Researcher: The target is a DUF4347 domain-containing protein from Methanosarcina mazei.

Target sequence: MFIPDITSNLDFQTGAASDSYFINNGIDSLDDTTDVNIVLIHTHGGVSGSSCRLQFKDGSLLTASDVSNWLDQRDGGFFFAGACSSAKYTDLGYAFIYKGFDSYFGYRGTVNTMRNARFYAAFFEHASLADVEVCDAADYAEDQVFLDFGYADDVGDNTFFGDYVYKRQS

Starting minibinder: MELKIPLIPKAKKILIALSPYDSKGKEFFVFVLLKRKGDKFKILKKYVDNPNIEIELDSEKKIHYIIEK

Computed backbone of the complex, before any changes:
Amino acid sequence: MFIPDITSNLDFQTGAASDSYFINNGIDSLDDTTDVNIVLIHTHGGVSGSSCRLQFKDGSLLTASDVSNWLDQRDGGFFFAGACSSAKYTDLGYAFIYKGFDSYFGYRGTVNTMRNARFYAAFFEHASLADVEVCDAADYAEDQVFLDFGYADDVGDNTFFGDYVYKRQS
Amino acid sequence: MELKIPLIPKAKKILIALSPYDSKGKEFFVFVLLKRKGDKFKILKKYVDNPNIEIELDSEKKIHYIIEK
Repeated sequence: MFIPDITSNLDFQTGAASDSYFINNGIDSLDDTTDVNIVLIHTHGGVSGSSCRLQFKDGSLLTASDVSNWLDQRDGGFFFAGACSSAKYTDLGYAFIYKGFDSYFGYRGTVNTMRNARFYAAFFEHASLADVEVCDAADYAEDQVFLDFGYADDVGDNTFFGDYVYKRQS
Repeated sequence: MELKIPLIPKAKKILIALSPYDSKGKEFFVFVLLKRKGDKFKILKKYVDNPNIEIELDSEKKIHYIIEK
């Protein structure tokens, strides 16, 4: 079952293991031929002043400055920042855009971890269809969360930086 | 227990980073880096910080993990 396993395994109190591992061993690793990348992260998010942070399991915090300093320039891609307040401010998302991502998705406020997981599962399922734009996939995902939970206002408070009509070529 | 995320057919490189919890409530970290090889995806790197956890790529191009006790 797609949904119950996601919801039973996720909690509000967690982050991914390491910010530097995510950048240096993930996004940048062995990427000598990649034209288009999809990045999905589900971790703890937060803010400090007017700046967004992704918090990883080891306590490290990925900032816009870290992205600017560590991430290699790339030609395109889509970044899904499934974390609380990942788009409350523009600094983190724009750092990814300036490094060559086409589009960055994030939430403006706090989101429930189970609704977040349901959202991006539905989002990527819909976005994988021909001619579906990411903004339409987000609307679809919000509807699916509402059908399953009776509430979706947290995940529905989202935005895109960059190309919000980004879509997959079939 | 399974986490299934459909893979985007035209993506060339996909990174998935999650912090799920096992059935005992213990947090673990899942990192999967995928690269397209023709019509299939190959796991280029994977990391799970719990030795009792396996990650599978199923025939429908969905990623799921199985928590072993």

Modeller: Every structure and binding effect here is computed; none of these binders has been made or tested.

Researcher: What does S19P do in the binder's second strand?

Modeller: It comes out behind in the prediction. Ser19 only grazes target His42, and the proline variant has no reliable placement. Proline lacks a backbone NH, so it probably suits this strand poorly.

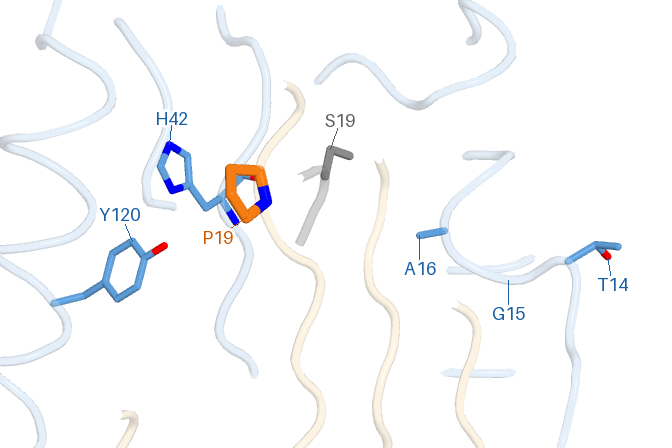
S19P near target His42 and Tyr120, with the old side chain gray, the new orange and target residues blue. The close-ups each come from a single predicted structure, whose polar contacts are dashed; a bond that most other predictions lack is treated as absent in the text.

Researcher: And K10F+L15G?

Modeller: The calculation strongly disfavors the pair. In the parent, loop residue Lys10 touches target Gln169 and Ser170. Leu15, in the second strand, rests against target Phe22, Gly26, Ile27 and Val39, and forms backbone hydrogen bonds with Ile38 and Leu40. The variant's position is uncertain. Glycine would strip away that hydrophobic cover, though either replacement could contribute.

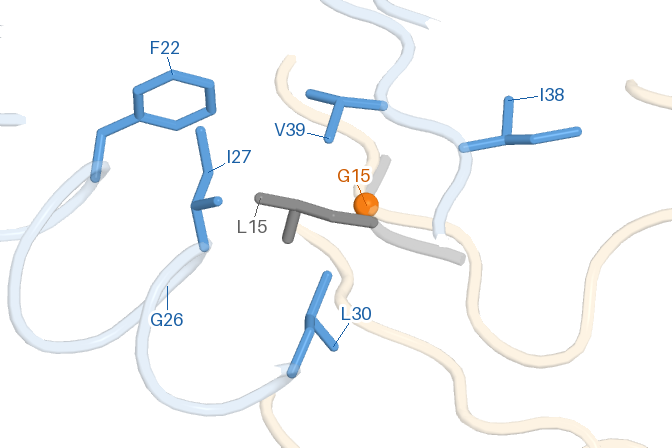
L15G beside target Phe22, Gly26, Ile27 and Val39.

Researcher: What about L15P alone?

Modeller: It is predicted to be very damaging, with no dependable binding arrangement. Proline probably disrupts both of leucine's roles, backbone pairing and hydrophobic packing.

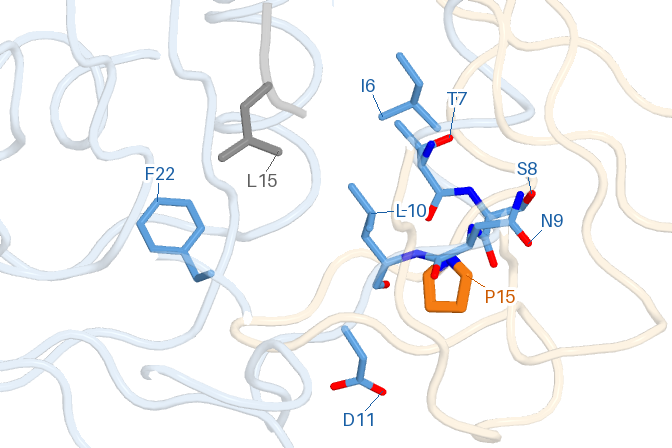
L15P laid onto the parent's pose, with target Leu10, Asp11 and Phe22.

Researcher: How does S19Q fare?

Modeller: It scores above the parent and replaces it. Where serine hardly made contact, Gln19 pairs its backbone with target His42, lies against Thr43, Phe56 and Lys57, and hydrogen-bonds to the Lys57 backbone. Binder Phe29 also gains target Phe56. A longer polar side chain seems to bridge the gap.

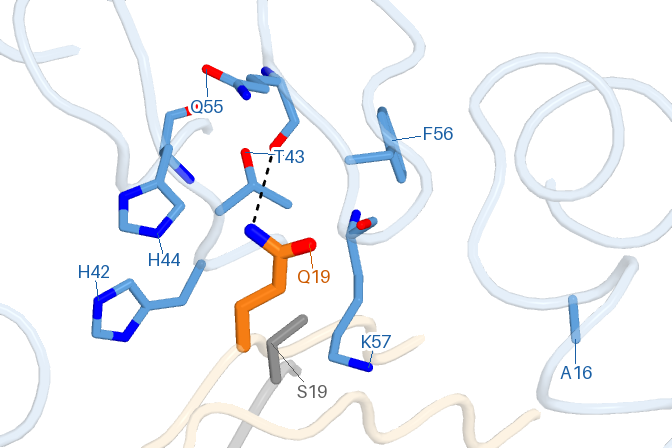
S19Q among target His42, Thr43, Phe56 and Lys57.

Researcher: What happens with K45S+D49S?

Modeller: The pair falls behind in the prediction. Lys45, in the fourth strand, loses its hydrogen bond to the backbone of target Asn25, and loop residue Asp49 loses its salt bridge to target Lys57. The serines make only faint contact. Binder Gln19 also trades target Lys57 for a hydrogen bond to Thr43. These losses may explain the result, but their shares are unknown.

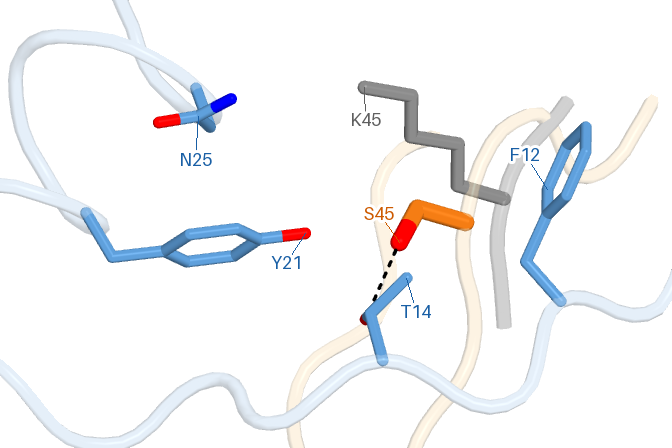
K45S near target Phe12, Tyr21 and Asn25.

Researcher: And Q19N?

Modeller: The calculation disfavors it. Asn19 keeps the backbone bond to target His42 and contact with Thr43, but loses Phe56 and Lys57 as the binder shifts. Asparagine has the same amide on a shorter arm, suggesting that reach matters.

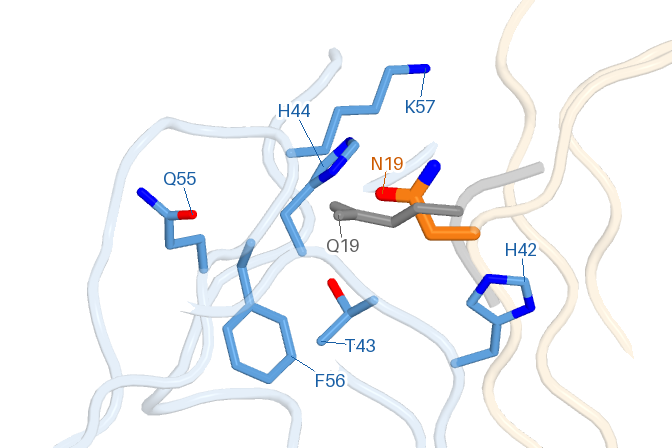
Q19N with target His42, Thr43, Phe56 and Lys57.

Researcher: What does E27A do in the third strand?

Modeller: It scores far below the parent. Binder Glu27 lies against target His44 and hydrogen-bonds to it. Alanine cannot make that side-chain bond, and the variant's placement becomes unreliable, so this may be a polar anchor.

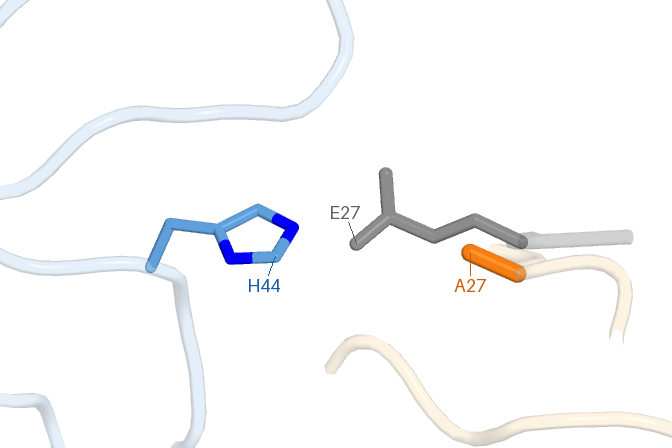
E27A laid onto the parent's pose, beside target His44.

Researcher: How about L15F?

Modeller: This is predicted to be damaging. Phe15 keeps leucine's neighbors and backbone bonds, but the binder shifts and its Lys45 loses the bond to target Asn25, despite small gains elsewhere. The ring may be too bulky for a site that leucine fits.

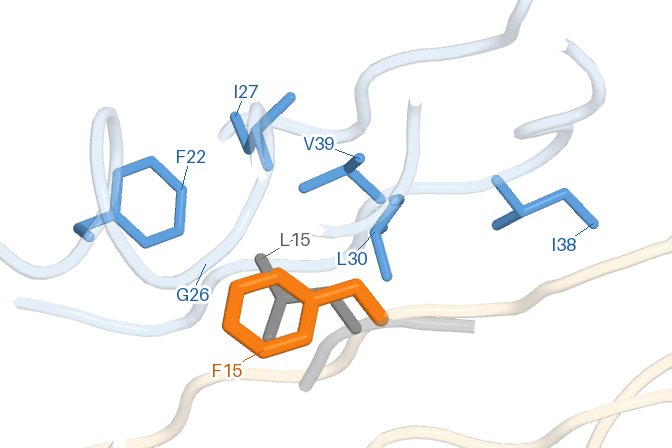
L15F against target Phe22, Gly26, Ile27 and Val39.

Researcher: And K13L+A17I, both in the second strand?

Modeller: The pair scores level with the parent, which stays. Leu13 gives up lysine's salt bridge to target Asp31 and hydrogen bond to the Ser29 backbone, but still touches Leu30 and Asp31. Ile17 adds target Ile41 to alanine's contact with Phe22. Both keep their backbone bonds. Extra packing may offset the polar losses, or neither may matter much.

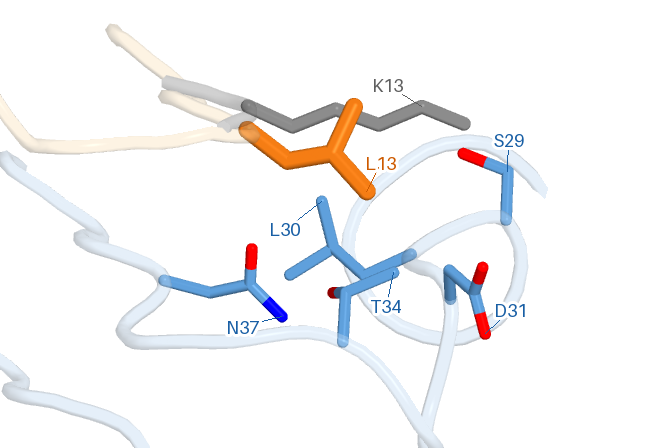
K13L near target Ser29, Leu30, Asp31 and Asn37.

Researcher: What about K13P?

Modeller: It comes out far behind in the prediction, without a trustworthy placement. Lysine and leucine here both make backbone bonds to target Asn37 and Ile38. Proline probably breaks that pairing, which seems more important than the charge.

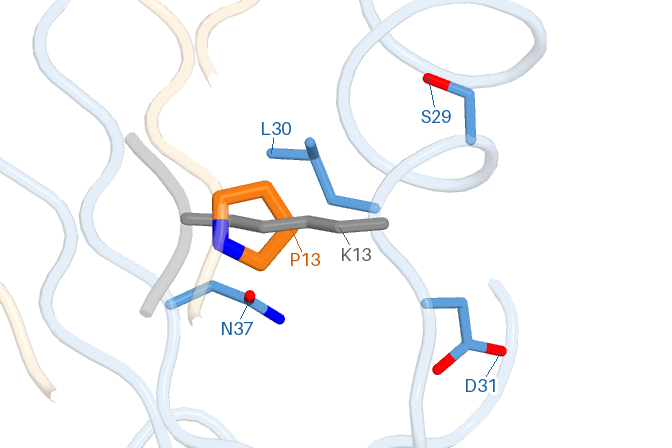
K13P with target Ser29, Leu30, Asp31 and Asn37.

Researcher: What does P9D do in the loop after the first strand?

Modeller: It is predicted to be tolerated, without gain, so the parent stays. Pro9 has no lasting target contact, whereas Asp9 forms a salt bridge with target Arg168. Binder Lys13 and Lys35 also gain interactions with target Asp32. Competition from water may make such polar contacts worth little.

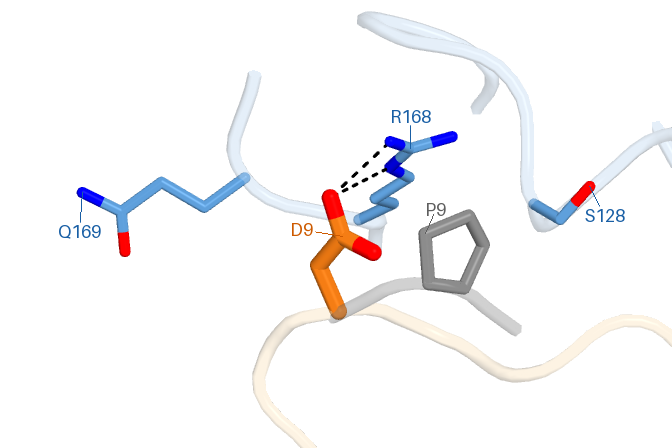
P9D near target Ser128, Arg168 and Gln169.

Researcher: And P20L+L44I?

Modeller: The calculation strongly favors the pair, which becomes the parent. Neither original residue holds a steady target contact. Leu20, in the second strand, brushes target His42, Thr113, Ala117 and Tyr120, while Ile44, in the fourth, meets target Leu30. Binder Ile8 and Leu33 gain target Ala127 and Leu30, respectively. Added hydrophobic contact or a more regular strand without proline could help, but neither replacement is isolated.

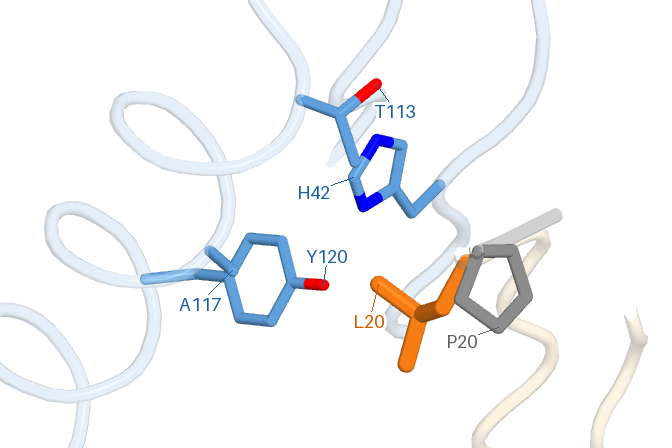
P20L facing target His42, Thr113, Ala117 and Tyr120.

Researcher: How does P6H fare in the first strand?

Modeller: It is predicted to be advantageous and is carried forward. Pro6 touches Phe124 and Glu125 on a target helix, and His6 keeps only Glu125. Elsewhere, binder Ile5 gains target Tyr120 and binder Lys12 gains target Thr34. The strand may settle better, since the histidine's own contacts don't explain the gain.

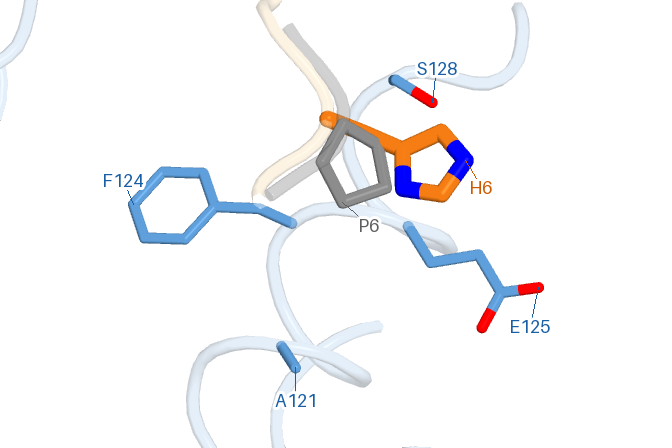
P6H beside target Ala121, Phe124 and Glu125.

Researcher: What about K12N+K45E?

Modeller: The prediction is about even, and the parent stays. In the loop, Asn12 exchanges lysine's contacts with target Thr34 and Asn37 for a backbone bond to Val36. Glu45 hydrogen-bonds to target Tyr21 in place of the Asn25 backbone. The new polar contacts may compensate for the old.

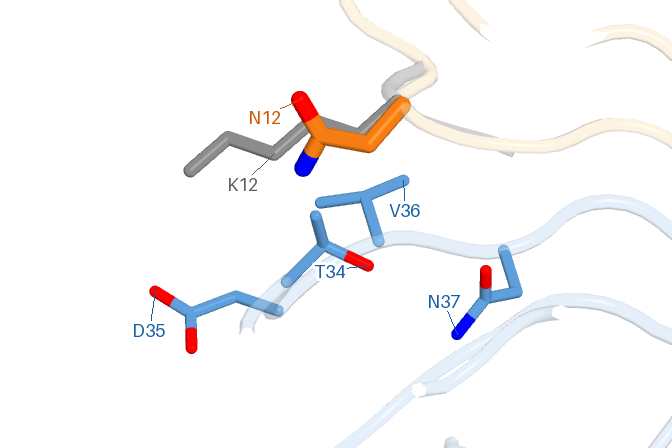
K12N along target Thr34, Asp35, Val36 and Asn37.

Researcher: And I43L in the fourth strand?

Modeller: It scores about the same, so Ile43 remains. Neither side chain consistently touches the target, which fits a neutral exchange of similar hydrophobic residues.

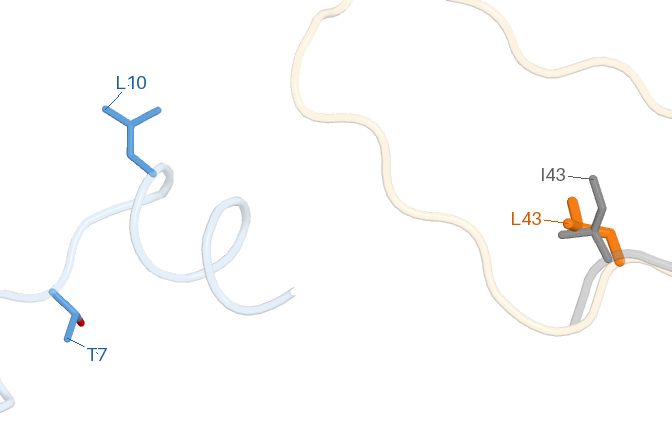
I43L with target Thr7 and Leu10.

Researcher: What does I5K+I14L do?

Modeller: The pair is heavily disfavored by the calculation and is dropped. Ile5, in the first strand, rests on target Leu40 and Tyr120, whereas Lys5 only skims Val132 and Glu133. Leu14, in the second strand, keeps isoleucine's contact with target Ile38. The binder shifts, gaining some contacts but losing those of its His6 with target Glu125 and its Phe29 with target Phe56. Putting charge on a hydrophobic patch is the likelier cause, though it is not isolated.

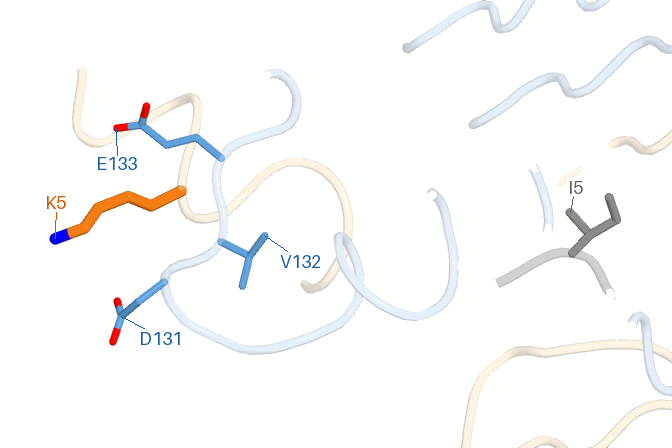
I5K near target Asp131, Val132 and Glu133, with the parent laid onto the new pose.

Researcher: Which design is best overall?

Modeller: The one carrying P6H+S19Q+P20L+L44I. It scores far above the start, and its interface is predicted with confidence.

Final sequence: MELKIHLIPKAKKILIALQLYDSKGKEFFVFVLLKRKGDKFKIIKKYVDNPNIEIELDSEKKIHYIIEK

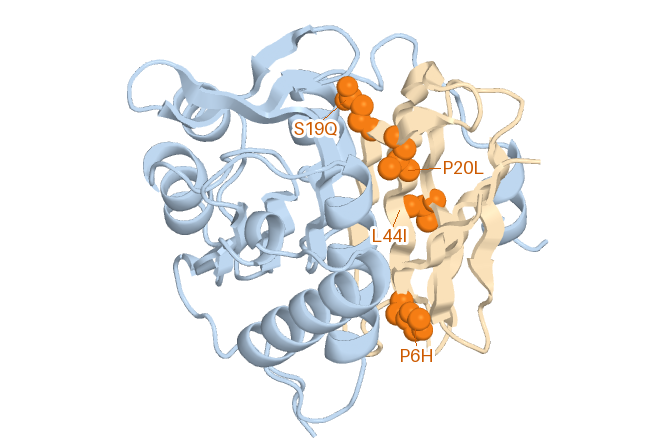
The final complex, with the target pale blue, the binder pale orange and changed side chains as orange spheres.

Researcher: What does this target want from a binder?

Modeller: The predictions favor a strand, binder positions 13 to 19, that pairs its backbone with target Asn37 through His42. Along it, they prefer leucine at 15 against target Phe22 and Ile27, and glutamine at 19 reaching target Phe56 and Lys57. Binder Glu27 is favored for its hydrogen bond to target His44.

Histidine is preferred to proline at binder position 6, and Leu20 and Ile44 are favored together. Paired replacements also suggest keeping position 5 hydrophobic against target Leu40 and Tyr120, and keeping polar contacts at 45 and 49.

The calculations argue against proline in the pairing strand, an aromatic ring at 15, and shorter side chains at 19 or 27. An extra salt bridge from the binder's loop brings no predicted gain.